The starting design was an antibody Fv modelled against class I hydrophobin 2 from Pleurotus ostreatus. All structures and binding effects described here were computed, not measured.

Target: IPRTDTPSCSTGSLQCCSSVQKASDPLVGIIVALLGIVLGPLDLNVGLTCSPITVIGVGGTSCTQQTVCCTGNNFDGLIVAGCSPINIGL

Starting design: VH: EVQLVQSGAEVKKPGSSVKVSCKASGGTSEYYLVSWVRQAPGQGLEWMGGILPLLGFTNYAQKFQGRVTITADESTSTAYMELSSLRSEDTAVYYCARLDYDDDKLTGSWGQGTLVTVSS VL: NFMLTQPHSVSESPGKTVTISCTRSSGSITQNWVYWYQQRPGSAPTTVIYRFDKRASGVPDRFSGSIDSSSNSASLTISGLKTEDEADYYCQSTDSSNFEQVFGGGTKLTVL

A model of the two together, with the target as the first chain:
């Protein structure tokens, strides 16, 4: 049984997001179009309303929402490109 | 096409405030961005701030942070920009610009402009 | 914020073609959509180009937009110049770090 270590990202940054949506989601399309943002071809998922998070111990973080690793551009936390959920379990 | 009509020209004293309105009509959509852009005499376009009501997002240029307030009243399709602590260098034409998103298409419109003159 | 640099002025004869450049100082031109606006003397700006290369409704097909990642620039090209094209032209993009809109300094087009 794999052990869950302290959350970390092998690439990108550790973020706490209110939601994670596909880049193809119509709402994401509306937001990026109105704000003038071009998503890259590998930005399959975006985090919405994100902030950097602090690891608070083995298997824990300060995040009570969605913990993700984001490799793409960070648009002041409002939209963060290239986000993948991470599994924090034992 | 969306039409934007702005409030009339104003003459203001230094230290006062001005509030410019921008009423949209025509083929407006639920998803839009309103920006406020000013142009001093003989100068280029300078972005002041904007509002994206879908996200409750309001954003201001660093230069105007603390002096500008941008709001939108969706019931009247009217956006507002209020600039406080006016100085003579705030004399400019103030434009609203609106970008509407509908059915994967963007359409943009500019208001006619509002001249604000700040003089003692 | 990055800067968008445009030539101060350009001129060309009726019937000819002019290209107005818009160079981004930092970050990639491809990261944020570029818009182009036309402003005739005494008038409000109007949108000519959306999203790099899409003409606004009612804009003649002799107007075109493009980008070039190698020079980190956008361009507005007007072919078959007419005297009515005499105006100021502005490029605009978004700074992704703070969502501020960035305007180029503007280019005065004179049609001789």
């Amino acid at each position: 049984i794999p052990r869950t270590d302290t959350p970390s990202c092998s690439t990108g940054s550790l973020q706490c997001c209110s939601s994670v949506q596909k880049a193809s989601d119509p709402l994401v399309g509306i937001i990026v179009a109105l704000l003038g943002i071009v998503l890259g071809p590998l930005d399959l998922n975006v985090g919405l309303t994100c902030s950097p998070i602090t690891v608070i111990g083995v298997g824990g973080t300060s995040c009570t929402q969605q913990t993700v690793c984001c490799t793409g551009n960070n648009f002041d936390g409002l939209i963060v490109a290239g986000c993948s959920p991470i599994n924090i379990g034992l | 096409e969306v039409q934007l009509v702005q409030s009339g020209a104003e003459v203001k004293k230094p230290g006062s405030s001005v509030k410019v309105s921008c009423k949209a009509s025509g083929g407006t959509s639920e998803y839009y961005l309103v920006s406020w852009v000013r142009q001093a005499p003989g100068q280029g376009l300078e972005w002041m701030g904007g509002i994206l009501p879908l996200l409750g997002f309001t954003n201001y240029a660093q230069k105007f942070q603390g002096r500008v307030t941008i709001t939108a009243d969706e019931s009247t399709s009217t956006a507002y920009m209020e600039l406080s602590s006016l100085r003579s260098e705030d004399t400019a034409v103030y434009y609203c610009a609106r970008l509407d998103y509908d059915d994967d298409k963007l359409t943009g419109s500019w208001g006619q402009g509002t001249l604000v003159t700040v003089s003692s | 914020n990055f800067m968008l640099t445009q030539p101060h002025s350009v001129s060309e004869s009726p019937g000819k073609t002019v290209t107005i450049s818009c160079t981004r100082s930092s970050g990639s031109i491809t990261q944020n959509w570029v818009y182009w606006y036309q402003q005739r003397p005494g008038s409000a700006p109007t949108t000519v180009i959306y999203r790099f290369d899409k003409r606004a409704s009612g804009v003649p097909d002799r107007f075109s937009g493009s980008i070039d990642s190698s020079s980190n620039s956008a361009s507005l090209t007007i072919s078959g110049l007419k005297t009515e094209d005499e105006a100021d032209y502005y490029c605009q993009s978004t700074d992704s770090s703070n969502f501020e809109q960035v305007f180029g300094g503007g280019t005065k087009l004179t049609v001789l």

With residues numbered sequentially along each chain, the heavy chain covered the target's helical Leu27, Ile30, Ile31, Ala33, Leu34 and Leu35 and reached its Leu78. The light chain hydrogen-bonded to the target backbone from Leu35 to Val38 and rested against the patch around target Phe75. Each step mutated the best design so far, the parent.

The first step tried isoleucine in place of heavy Leu33, lysine for heavy Tyr101, threonine for light Gln31 and serine for light Tyr35; predicted binding held steady. Isoleucine still met target Leu34, while lysine lost it but kept Ile30 and Ala33. Neighbouring heavy-chain packing thinned, and the parent stayed.

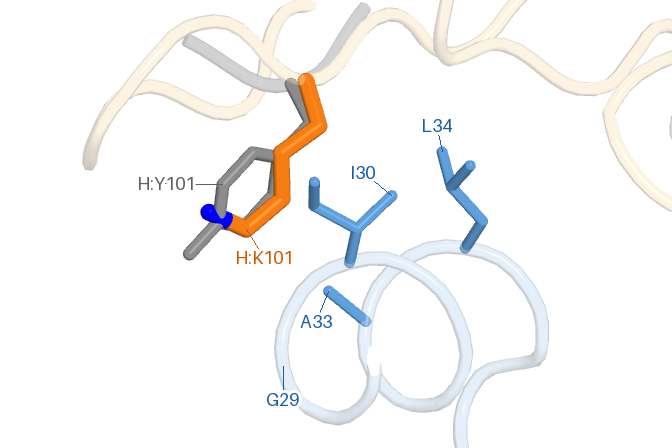
Lysine in place of heavy Tyr101 near target Ile30 and Ala33, with the old side chain gray, the new orange and the target blue. These views use one predicted model apiece and draw its polar contacts as dashes; a bond that most other predictions lack is treated as absent in the text.

The effect of arginine in place of heavy Leu33 and leucine in place of light Phe99 on predicted binding was positive, and this variant became the parent. Arginine kept the packing against target Leu34 and added a hydrogen bond to its backbone. The smaller leucine gave up target Leu35 and Ile37 but held Phe75, Asp76 and Leu78. The new bond may explain the gain, although neither mutation was tested alone.

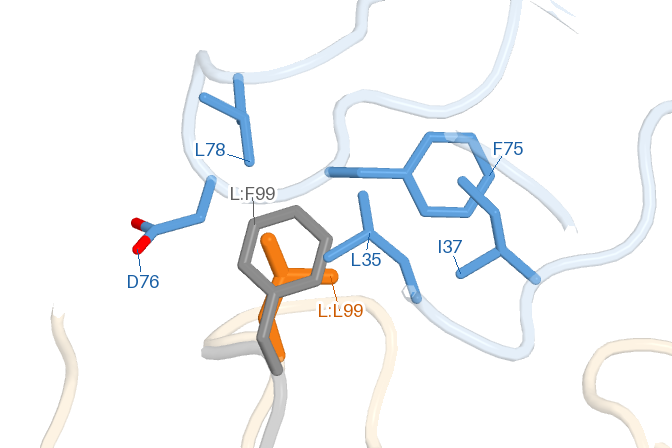
Leucine in place of light Phe99, near target Phe75, Asp76 and Leu78.

With alanine in place of heavy Leu106, glycine for light Gln31, serine for light Trp33 and leucine for light Ser96, the modelled interaction was disfavoured. Serine preserved the backbone bond to target Gly36, but heavy Leu54 lost target Ile31 and light Leu99 lost target Leu78. Shrinking several side chains may have left this greasy surface less well covered.

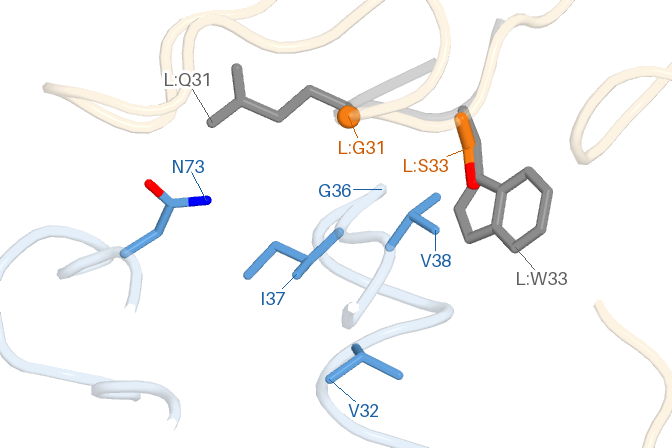
Serine and glycine in place of light Trp33 and Gln31, near target Gly36 and Val38.

Tryptophan in place of heavy Leu54, leucine for heavy Tyr101 and lysine for light Ser96 left predicted binding about level. Tryptophan traded target Ile31 for Ile30 and Leu34, leucine lost target Ala33, and lysine hydrogen-bonded to target Asn73. Gains and losses may have cancelled, and none of the mutations was kept.

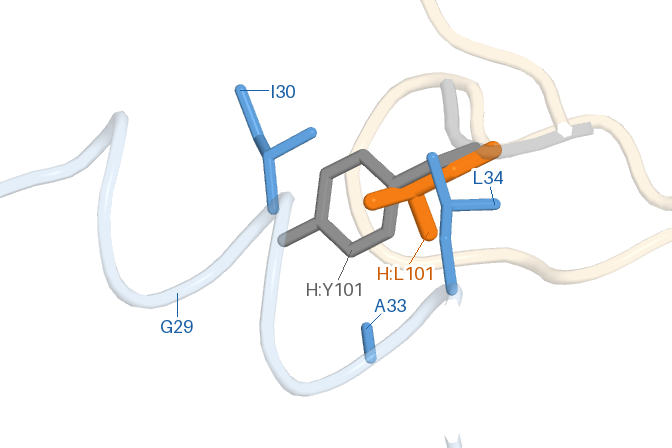
Leucine in place of heavy Tyr101, near target Ile30 and Leu34.

The computed effect of histidine in place of both light Gln31 and light Asn98 was neutral. His31 bonded to target Val38 through the backbone, which needs no particular side chain, and His98 only grazed target Asp76, as asparagine had.

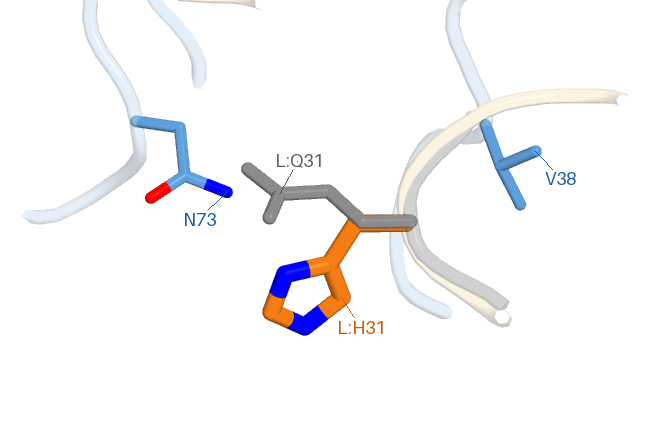
Histidine in place of light Gln31, near target Val38.

With glutamate in place of heavy Arg33, phenylalanine for heavy Tyr101, lysine for light Tyr35 and tyrosine for light Leu99, binding was predicted to weaken. Glutamate lost both the packing and the hydrogen bond at target Leu34, plausibly because a carboxylate cannot donate to a backbone carbonyl. Phenylalanine kept the old contacts, and tyrosine's new bonds to the backbone of target Phe75 and Ile79 did not rescue the variant.

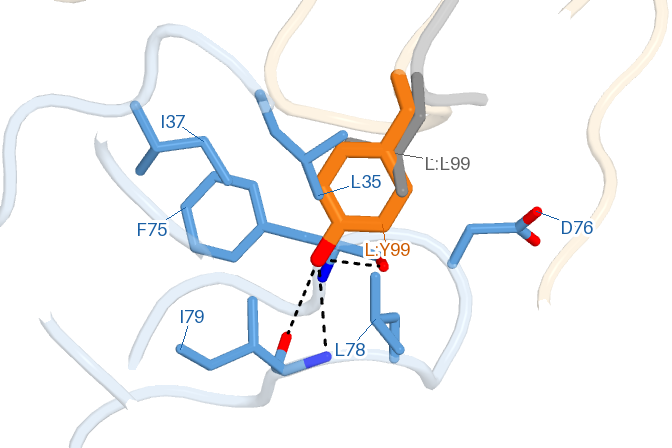
Tyrosine in place of light Leu99, near target Phe75 and Ile79.

The next step put methionine in place of heavy Tyr31 and light Ser96, with tryptophan for heavy Tyr32 and isoleucine for light Trp33; modelled binding dropped. The heavy and light methionines reached target Leu34 and Asn73 respectively, and isoleucine held target Gly36. However, heavy Leu52 and Leu54 came away from target Leu34, Leu35 and Ile31, which may have outweighed the additions.

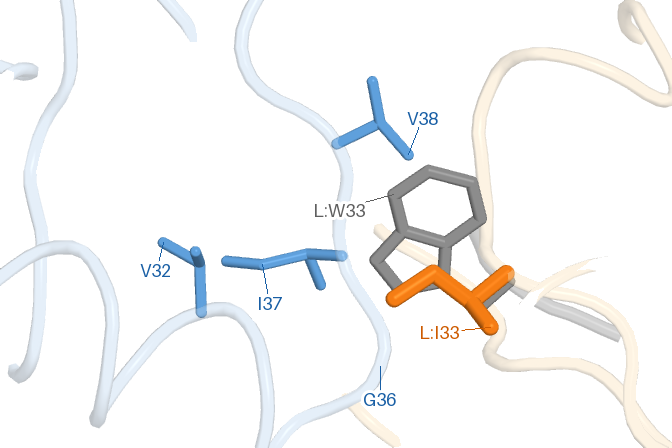
Isoleucine in place of light Trp33, near target Gly36.

Leucine in place of heavy Phe57, with arginine, asparagine and lysine for light Thr30, Gln31 and Ser97, had a neutral predicted effect. Leucine still lay against target Leu78, though heavy Leu55 no longer did. Asparagine gained a backbone bond to target Val38, while both new charges stayed at the margins.

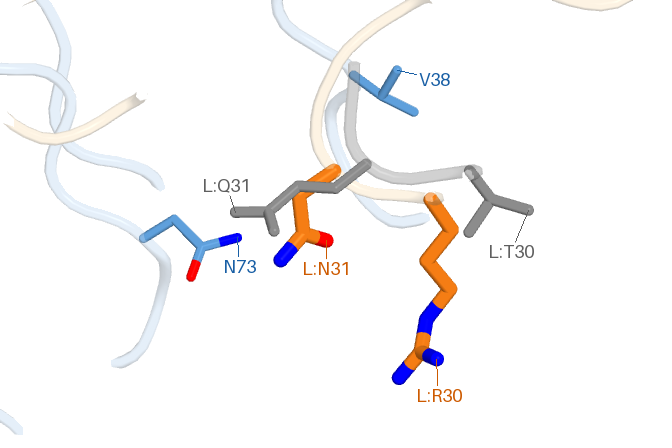
Arginine and asparagine in place of light Thr30 and Gln31, near target Val38.

With asparagine in place of light Gln31, tyrosine for light Trp33 and lysine for light Ser97, the modelled interaction was slightly favoured, and all three were carried forward. Tyrosine kept the backbone bond to target Gly36 and extended the packing to Ile37 and Val38, while asparagine again bonded to Val38. The asparagine and lysine had just appeared in a neutral variant, which suggested, without proving, that tyrosine's fit along the loop helped.

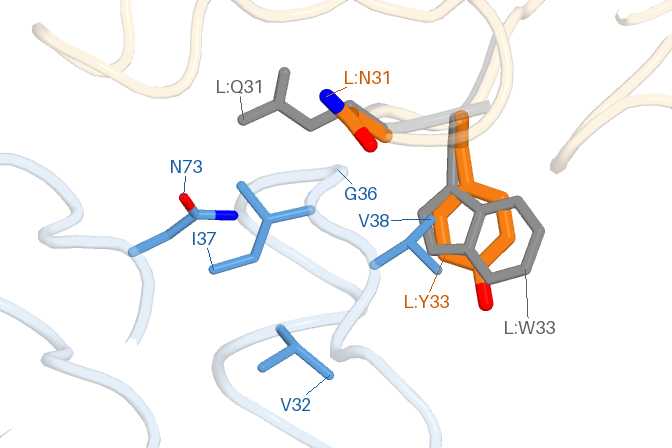
Tyrosine and asparagine in place of light Trp33 and Gln31, near target Gly36 to Val38.

Asparagine was tried in place of heavy Phe57, with glutamine, methionine and lysine for light Tyr33, Thr94 and Asn98; predicted binding stayed near that of the new parent. Asparagine lost target Leu35, glutamine lost target Ile37, and methionine replaced a hydrogen bond to the Leu35 backbone with packing. The contacts did not explain why these losses cost so little.

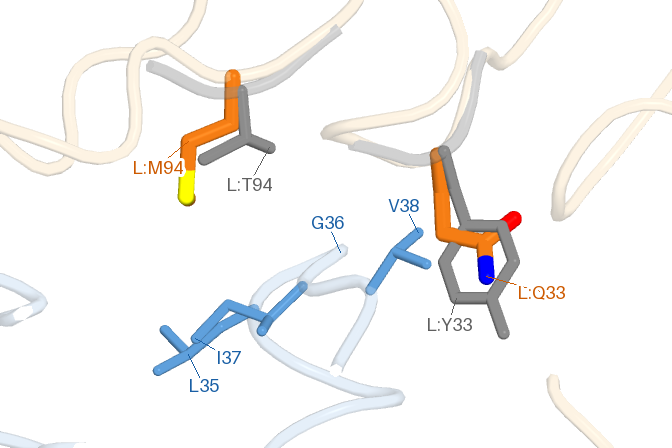
Glutamine and methionine in place of light Tyr33 and Thr94, near target Leu35 to Val38.

The computed effect of leucine in place of heavy Arg33, with glutamine, tryptophan and methionine for light Asn31, Tyr33 and Thr94, was slightly negative. Leucine touched target Leu34 much as arginine did in this parent, where its hydrogen bond was absent. Tryptophan lost target Ile37 and methionine lost the bond to target Leu35, but similar losses had just been tolerated, so the cause was unclear.

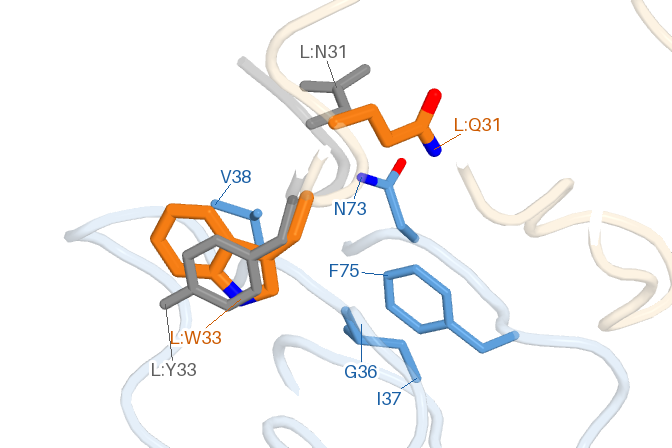
Tryptophan and glutamine in place of light Tyr33 and Asn31, near target Gly36 to Val38.

With methionine in place of heavy Arg33 and valine in place of light Phe52, predicted binding was essentially unaffected. Methionine met target Leu35 instead of Leu34, and valine fell short of target Val38. New light-chain bonds to the backbone of target Gly36 and Asp76 may have compensated.

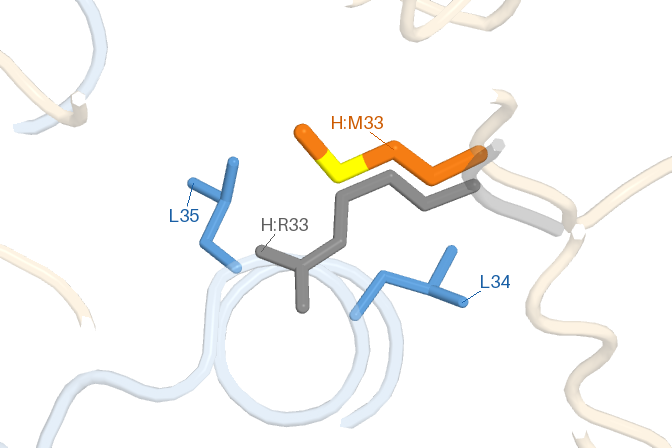
Methionine in place of heavy Arg33, near target Leu34 and Leu35.

Another step tried phenylalanine in place of heavy Tyr31 and isoleucine for heavy Leu106; computed binding held steady. The ring met target Ile30 with or without its hydroxyl. Isoleucine sat closer to target Ala33 and Leu34, while heavy Leu99 lost Leu34, apparently an even exchange.

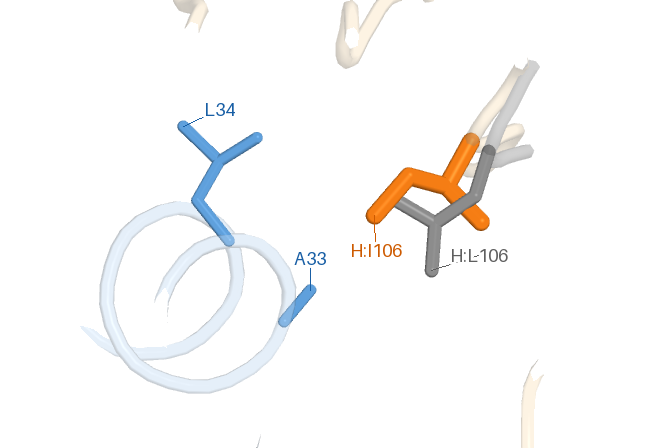
Isoleucine in place of heavy Leu106, near target Ala33 and Leu34.

The predicted effect of isoleucine in place of heavy Leu55, with serine and threonine for light Lys97 and Asn98, was neutral. Isoleucine bridged target Ile31 and Leu78 as leucine had, and both light-chain positions still only brushed target Asp76.

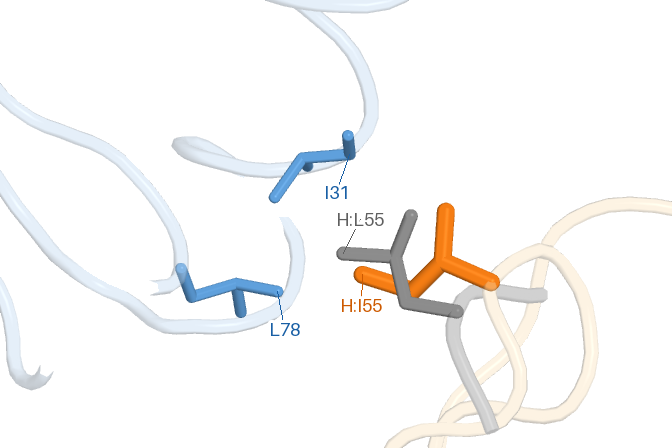
Isoleucine in place of heavy Leu55, near target Ile31 and Leu78.

With methionine in place of heavy Leu55, isoleucine for heavy Leu99, tyrosine for light Ser96 and lysine for light Asn98, the modelled interaction was little changed, and the parent stayed. Methionine preserved the bridge between target Ile31 and Leu78. Tyrosine added target Asn73 to the Phe75 contact, but isoleucine drew back from target Leu34.

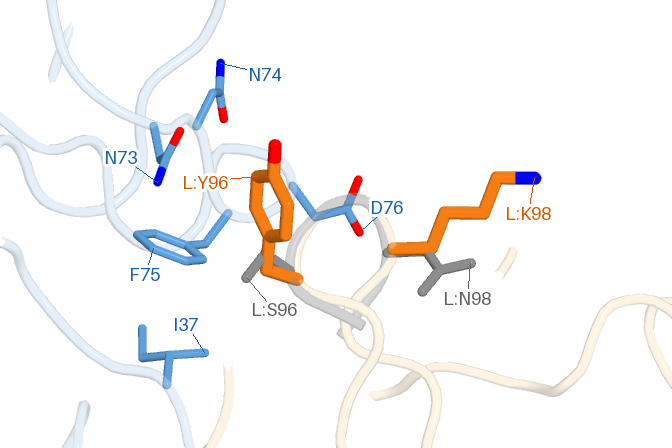
Tyrosine and lysine in place of light Ser96 and Asn98, near target Asn73 to Asp76.

Phenylalanine was tried in place of heavy Leu54, with tyrosine for heavy Phe57, serine for light Lys97 and threonine for light Asn98; predicted binding rose, and all four were kept. Where leucine had skimmed the helix, phenylalanine lay across target Leu27, Ile30, Ile31 and Leu34. Tyrosine gave up target Leu35, kept Leu78 and hydrogen-bonded to Asp76, whose backbone also paired with the serine's. The same light-chain pair had been in a neutral variant, so the heavy-chain rings were the likelier source of the gain.

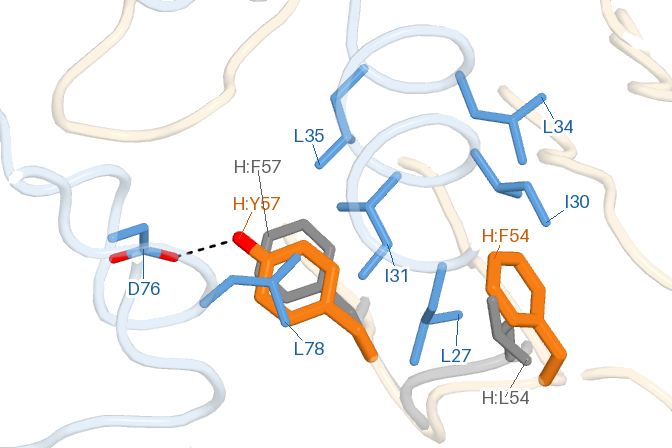
Phenylalanine and tyrosine in place of heavy Leu54 and Phe57, near target Ile30, Ile31, Asp76 and Leu78.

This variant was the best overall, predicted to bind far better than the start, with moderate confidence in its interface. It carried heavy Arg33, Phe54 and Tyr57 and light Asn31, Tyr33, Thr98 and Leu99.

Final design: VH: EVQLVQSGAEVKKPGSSVKVSCKASGGTSEYYRVSWVRQAPGQGLEWMGGILPFLGYTNYAQKFQGRVTITADESTSTAYMELSSLRSEDTAVYYCARLDYDDDKLTGSWGQGTLVTVSS VL: NFMLTQPHSVSESPGKTVTISCTRSSGSITNNYVYWYQQRPGSAPTTVIYRFDKRASGVPDRFSGSIDSSSNSASLTISGLKTEDEADYYCQSTDSSTLEQVFGGGTKLTVL

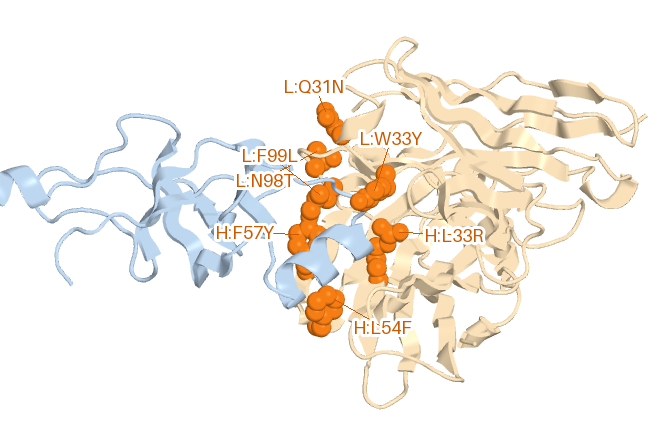
The final complex, with the target pale blue, the binder pale orange and side chains that differ from the start as orange spheres.

The predictions favoured nonpolar cover for the target's helical face, edged with hydrogen bonds, although no mutation was tested alone. Aromatics at heavy 31, 54 and 101 and aliphatic side chains at heavy 52, 55, 99 and 106 supplied that cover, and leucine at light 99 sufficed for the patch around target Phe75. The preferred polar contacts ran from heavy Arg33 to the target's Leu34 backbone, from heavy Tyr57 to target Asp76, and from the backbone at light 31, 33 and 97 to target Val38, Gly36 and Asp76. Tyrosine appeared to suit light 33, while light 31 and 98 accepted varied side chains. The predictions argued tentatively against an acid at heavy 33, serine or isoleucine at light 33, and shrinking several interface side chains at once.